A tryptophan on one strand of the DUF3237 domain-containing protein marked the site examined here, a surface that also included a loop methionine, two adjacent histidines and an aspartate.

The target sequence was: MTTEFRCTGWWEQTGCGRQPMKSLSLQILQTGILGSGQDMVGTFSLAGKLQPDGTVRILKQYHNRHHVLYVGMYDGEGTMSGLWEIGPDHGRWLIHFETMKGTTTSDIQEIIPA

The starting design was a 70-residue minibinder: NLAAAVALAAAAAGGKMSKEEFERIRKQLFQMRIQFYRDPDLSDETVKEVASIFRDINKYLDKAYEKSQQ

Structure prediction before any mutation:
């Protein structure tokens, strides 16, 4: 079973403001999370997992560039957030699932394998 | 860049740094770092080195600003 969400999101570093992630979408699968988007660095793909306890780990792969590790928590209400890392460089991130017709944020938790 | 480095040196030598100047330098350093991240020729290892360098510069900027504020 798969469910695709349009998302809003951003990442930030203290003192530098929030940088939007555009054209952001996520696919929530039994096996994990897949997605894509773009930001000021470039176009990227997302691959990760959302655990039953709400922990989330997403690898953000910039196409033909480096990757960034996104680590955080799903709040159960349509928002994932946490810290991103590149070596010692880090900051905060947030991804919010937009509500889709006939779909609720609780549907995301039901997709996660037992 | 050179302008940011000069401002940091002046602050460390006891010059006063305004909040506006501090924020501008922070944003300039951020933009410089992003230009490295946009470069497709950099290896993953080099990107991590760039991140480490800019983290150290940002720590120095923080200390210089705090010292400037007394």
């Amino acid at each position: 079973m798969t469910t695709e969400f349009r998302c809003t999101g951003w990442w930030e570093q203290t003192g530098c403001g929030r940088q939007p992630m555009k054209s952001l979408s996520l696919q929530i699968l039994q096996t994990g999370i897949l997605g894509s988007g773009q930001d000021m660095v470039g176009t990227f793909s997302l691959a990760g997992k959302l655990q039953p306890d709400g922990t989330v780990r997403i690898l953000k792969q910039y196409h033909n560039r480096h990757h960034v590790l996104y680590v955080g928590m799903y709040d159960g209400e349509g928002t994932m957030s946490g810290l991103w890392e590149i070596g010692p460089d880090h900051g905060r991130w947030l991804i919010h699932f937009e509500t889709m017709k006939g779909t609720t944020t609780s549907d995301i938790q039901e997709i996660i394998p037992a | 860049n050179l302008a940011a480095a000069v401002a940091l040196a002046a602050a460390a030598a006891g010059g006063k740094m305004s909040k506006e100047e501090f924020e501008r330098i922070r944003k300039q350093l951020f933009q410089m770092r992003i230009q490295f991240y946009r470069d497709p020729d950099l290896s993953d290892e080099t990107v991590k080195e760039v991140a480490s360098i800019f983290r150290d510069i940002n720590k120095y900027l923080d200390k210089a600003y705090e010292k400037s504020q007394q």

The binder met the target through its second and third helices. Each mutant was made from the best design so far, the incumbent, and compared with it. All structures and binding effects were computed, and would require confirmation by experiment.

The substitutions I to F at position 34 and R to L at position 55 were together predicted to be unfavorable. Binder I34 had rested against target W11, M40 and V41, and binder R55 against target P88. The mutant could not be placed reliably, and neither substitution could be blamed alone.

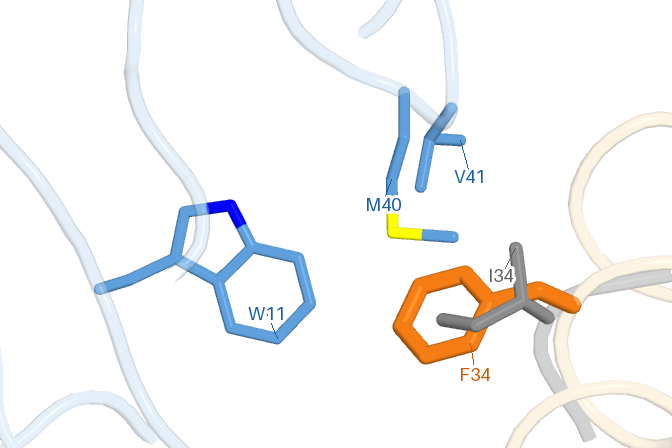
I to F at position 34 beside target W11, M40 and V41, with the old side chain gray, the new one orange and target residues blue. In every panel, a dashed line is a polar contact in that particular model; only those that persist from model to model count as bonds in the text.

The binder with D to Q at position 44 was a far stronger predicted hit and became the incumbent. On helix 3, the aspartate had only grazed target R65, H66 and H67. Glutamine lay against both histidines and hydrogen-bonded to the backbone and side chain of H67, probably helped by its longer reach and an amide that both donates and accepts hydrogen bonds.

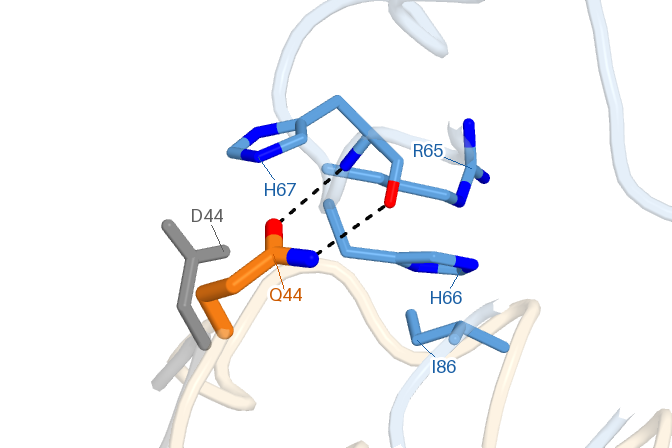
D to Q at position 44, with target R65, H66 and H67.

The computed call for V to K at position 47 with S to A at position 52 was a large loss. Binder V47 had contacted target H66 and I86, and binder S52 target P88. No dependable complex emerged; burying a lysine charge may have been costly, but that substitution was not isolated.

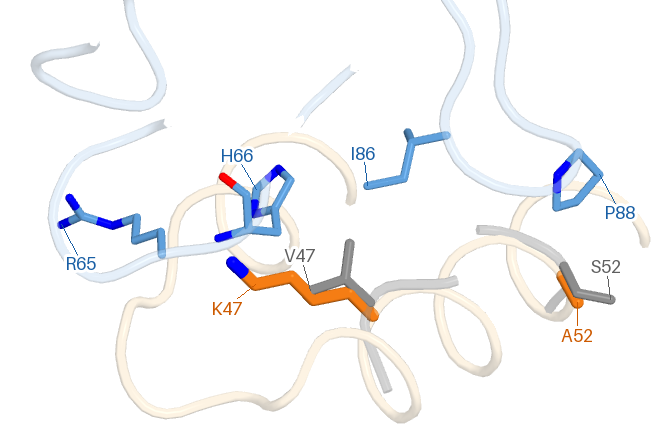
V to K at position 47 and S to A at position 52, overlaid on the earlier pose near target H66, I86 and P88.

There was reason to expect that K to V at position 48 left binding about the same, and the incumbent stood. Valine kept the lysine's contact with target G87 but lost that with I86, which therefore seemed dispensable.

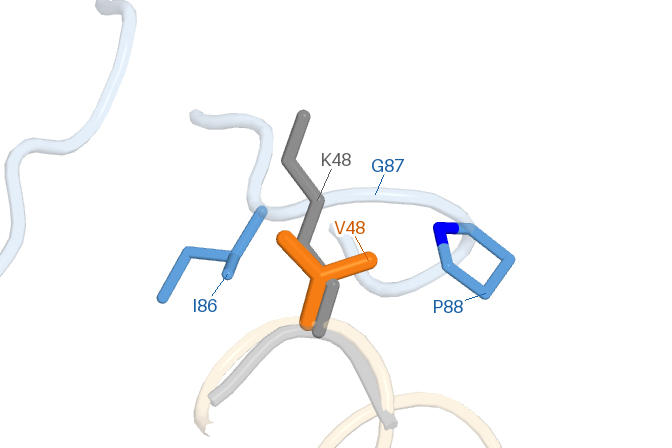
K to V at position 48, with target I86, G87 and P88.

Combining Y to L at position 37 with Q to E at position 44 was modelled as highly unfavorable. Binder Y37 had touched target V41 and H66 and hydrogen-bonded to D89. Glutamate at 44 would lack glutamine's ability to donate a hydrogen bond to target H67, although without a credible bound structure this explanation remained tentative.

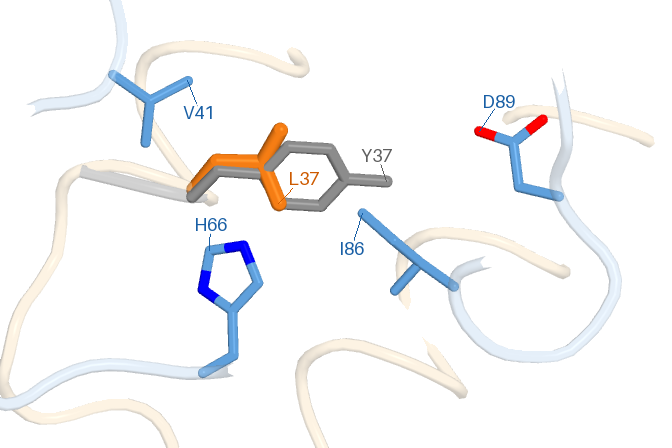
Y to L at position 37, with target V41, H66 and D89.

With F to T at position 30, the binder was a far weaker predicted hit than the incumbent. The ring, on helix 2, had nestled among target W11, C16, Q19 and M40. Small, polar threonine presumably could not fill that space, and the mutant found no settled position.

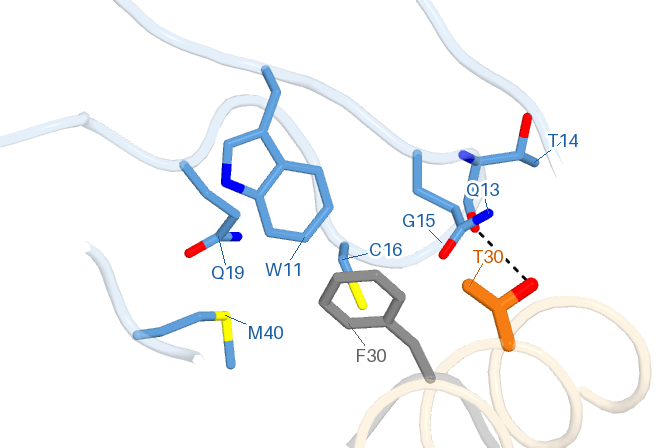
F to T at position 30, with target W11, C16, Q19 and M40.

For R to L at position 26 with F to I at position 30, the prediction was a large loss. Binder R26 had leaned on target C16, which the phenylalanine also touched. The new interface was uncertain, but the result hinted that hydrophobicity alone did not satisfy this patch.

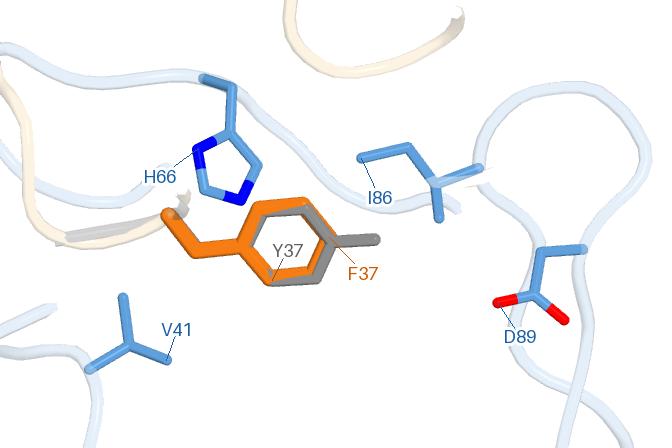

Y to F at position 37, with target V41, H66 and D89.Immediately before that double mutant, Y to F at position 37 had been tried on the same incumbent, and was expected to make binding neither stronger nor weaker. The ring still met target V41 and H66, while the hydrogen bond to D89 disappeared, as did the contact of binder I34 with target V41. The hydroxyl thus appeared to contribute little. Neither this substitution nor the pair at positions 26 and 30 was carried forward.



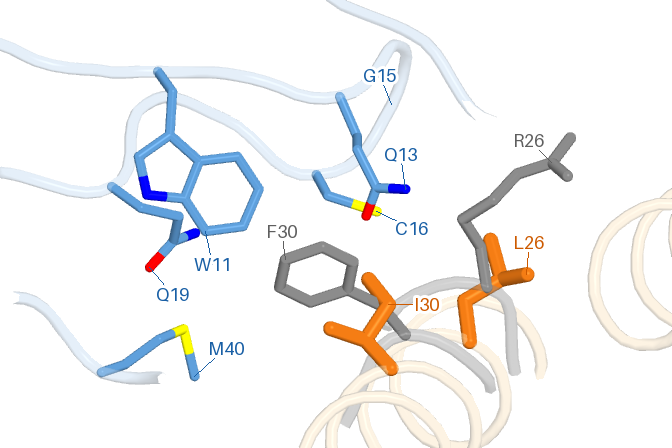
F to I at position 30 and R to L at position 26, with target W11, G15, C16 and M40.

Pairing F to V at position 30 with R to Q at position 33 was predicted to be strongly unfavorable, and gave no trustworthy complex. Binder R33 had hydrogen-bonded to target Q13 and formed a salt bridge with D89. The ring and the positive charge were removed together, so their costs could not be separated.

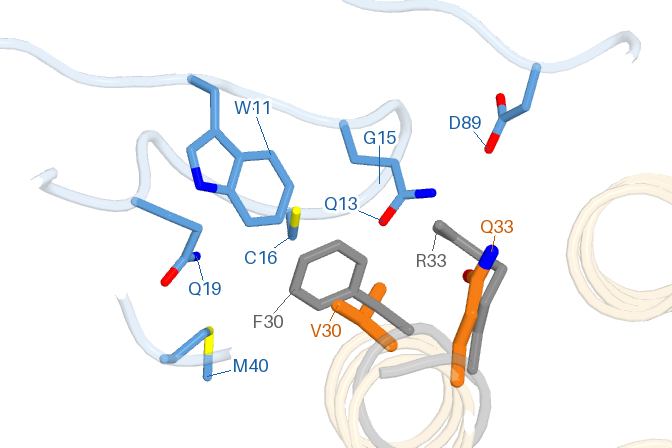
F to V at position 30 and R to Q at position 33, with target W11, Q13, M40 and D89.

The binder carrying K to Y at position 27 was modelled as a hit comparable to the incumbent, which was retained. Lysine had brushed target G15 and tyrosine merely skimmed C16, consistent with a peripheral position.

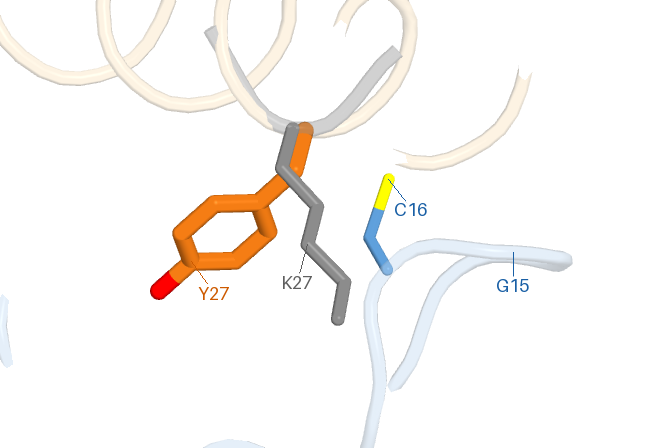
K to Y at position 27, with target G15 and C16.

The computed call for R to K at position 33 with Y to L at position 37 was a gain, and both were carried forward. Lysine preserved the hydrogen bond to target Q13 and the salt bridge with D89. Leucine kept contact with target V41 and H66 but could not hydrogen-bond to D89, and binder I34 lost touch with target V41. These contacts did not explain the gain, though tolerance of leucine here suggested that glutamate at 44 had caused the earlier loss.

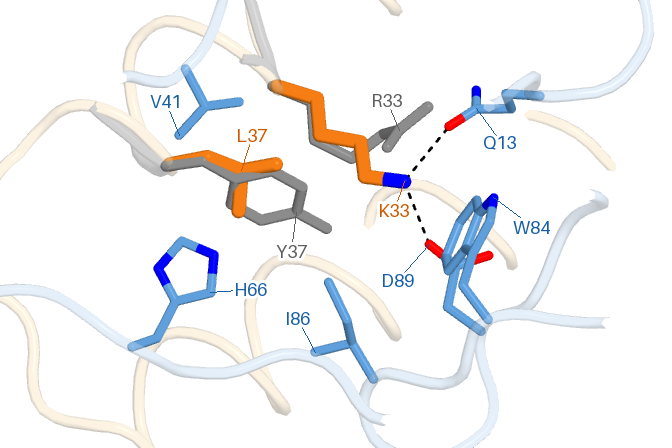
R to K at position 33 and Y to L at position 37, with target Q13, V41, H66 and D89.

There was reason to expect that F to M at position 30 made binding much weaker. The ring had contacted target W11, Q13, C16, Q19 and M40, whereas the mutant could not be positioned with confidence. Flexible methionine, although hydrophobic, apparently could not replace a flat aromatic face.

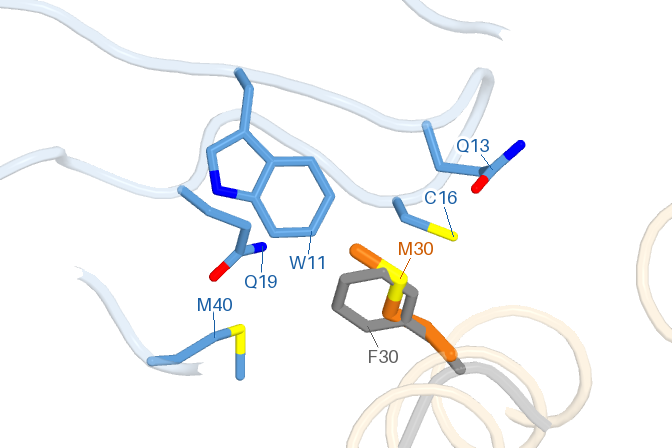
F to M at position 30, with target W11, Q13, C16, Q19 and M40.

The substitution I to Y at position 34 was computed to be very unfavorable. Isoleucine had touched only target M40; tyrosine also reached W11 and V41, while binder K48 and A51 gained contacts with target I86 and P88, respectively. However, binder R26 left target G15 and C16, and binder L37 left target V41, suggesting that the bulky ring displaced helix 2.

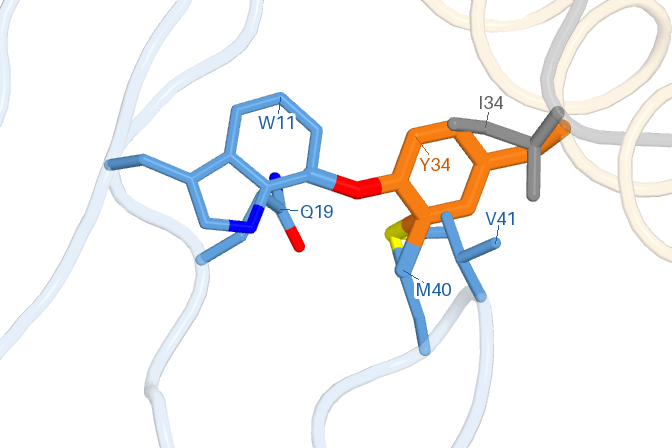
I to Y at position 34, with target W11, M40 and V41.

The binder with G to A at position 14 and K to V at position 48 was a stronger predicted hit and became the incumbent. Position 14, on helix 1, made no persistent target contact before or after. Valine exchanged the lysine's packing against target G87 for glancing contacts with I86, G87 and P88. Since valine had been neutral in an earlier background, alanine may have helped by stabilizing its helix, but it was never tested alone.

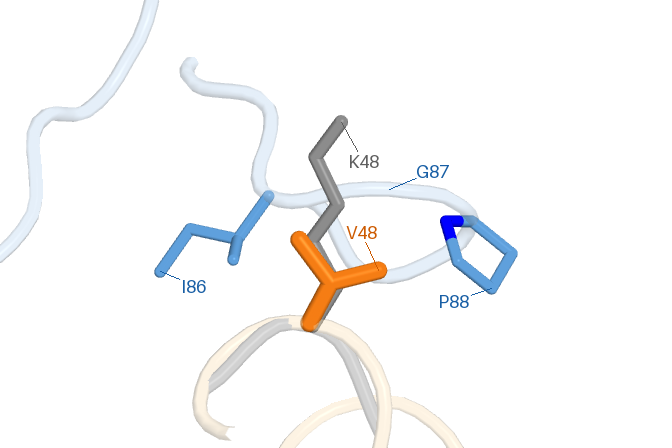
K to V at position 48, beside target I86, G87 and P88.

The predicted call for V to L at position 47 with A to H at position 51 was a loss. Leucine added target R65 to valine's contact with H66. Histidine retained alanine's contacts with target I86 and D89 and hydrogen-bonded to H66 and D89. Elsewhere, the backbones of binder L37 and D39 gained hydrogen bonds to target R65, and binder V48 settled against target I86. In exchange, binder L37 left target H66, binder R38 lost its backbone bond to target R65, and binder Q44 lost its bond to the target H67 backbone. The new contacts apparently did not repay those disrupted.

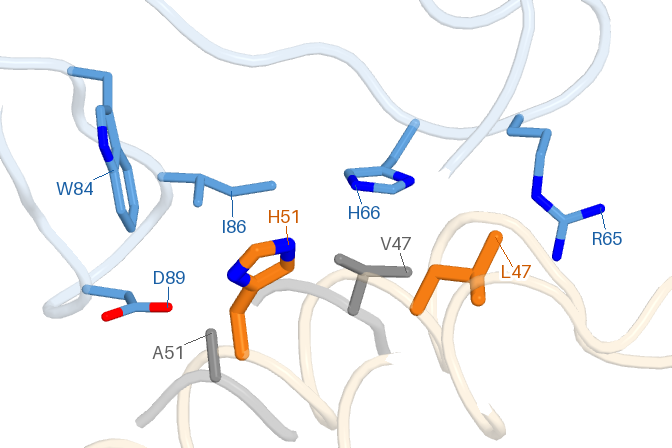
V to L at position 47 and A to H at position 51, with target R65, H66, I86 and D89.

Together, L to W at position 37 and R to D at position 38 were expected to weaken binding greatly. Binder L37 had lain against target V41 and H66. Binder R38 had touched target V41, hydrogen-bonded to the M40 backbone and engaged R65 through its own backbone. No reliable complex resulted, and either crowding or charge reversal could have been responsible.

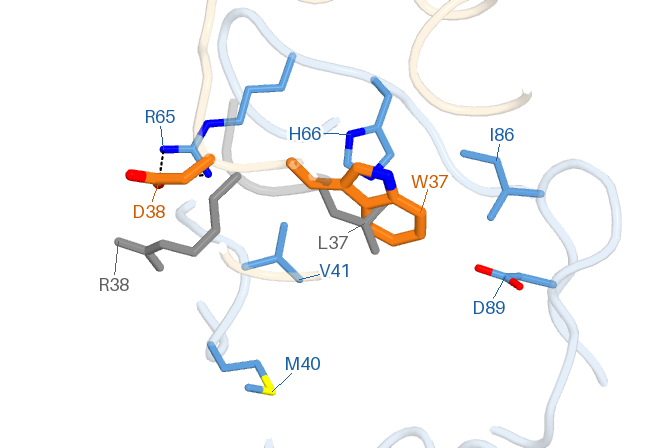
L to W at position 37 and R to D at position 38, with target M40, V41, R65 and H66.

The combination of R to L at position 38 and S to F at position 52 was predicted to be highly unfavorable. A leucine side chain could not hydrogen-bond to the target M40 backbone, and phenylalanine may have crowded target P88, where serine had fitted. With the mutant's placement uncertain, both explanations remained inferences.

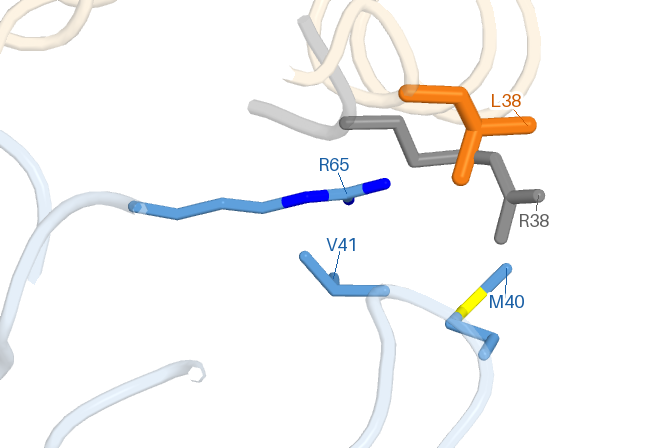
R to L at position 38, with target M40, V41 and R65.

The best design overall carried G to A at position 14, R to K at position 33, Y to L at position 37, D to Q at position 44 and K to V at position 48. It was predicted to bind far better than the starting design, through a confidently modelled interface.

Its sequence was: NLAAAVALAAAAAAGKMSKEEFERIRKQLFQMKIQFLRDPDLSQETVVEVASIFRDINKYLDKAYEKSQQ

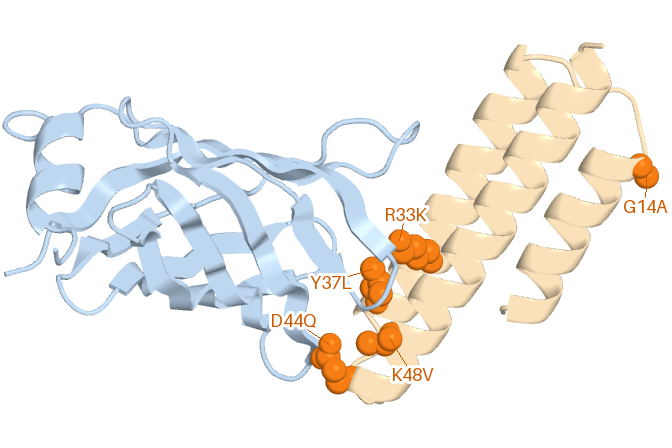
The final complex, with the target pale blue, the binder pale orange and side chains differing from the start as orange spheres.

On binder helix 2, the predictions favored phenylalanine at 30 against target W11 and M40, a positive residue at 33 between target Q13 and D89, and isoleucine rather than an aromatic ring at 34. Position 37 suited a hydrophobic side chain such as leucine against target V41 and H66, with no evident need for a hydroxyl. On helix 3, they most clearly favored glutamine at 44, hydrogen-bonded to target H67. Paired substitutions gave more tentative support to arginine at 38 and 55, compact residues at 47, 51 and 52, and alanine at 14, while positions 27 and 48 tolerated the changes tried. Above all, the predictions argued against removing the ring at 30, placing an acid at 44, or adding bulk that gained contacts at the expense of established ones.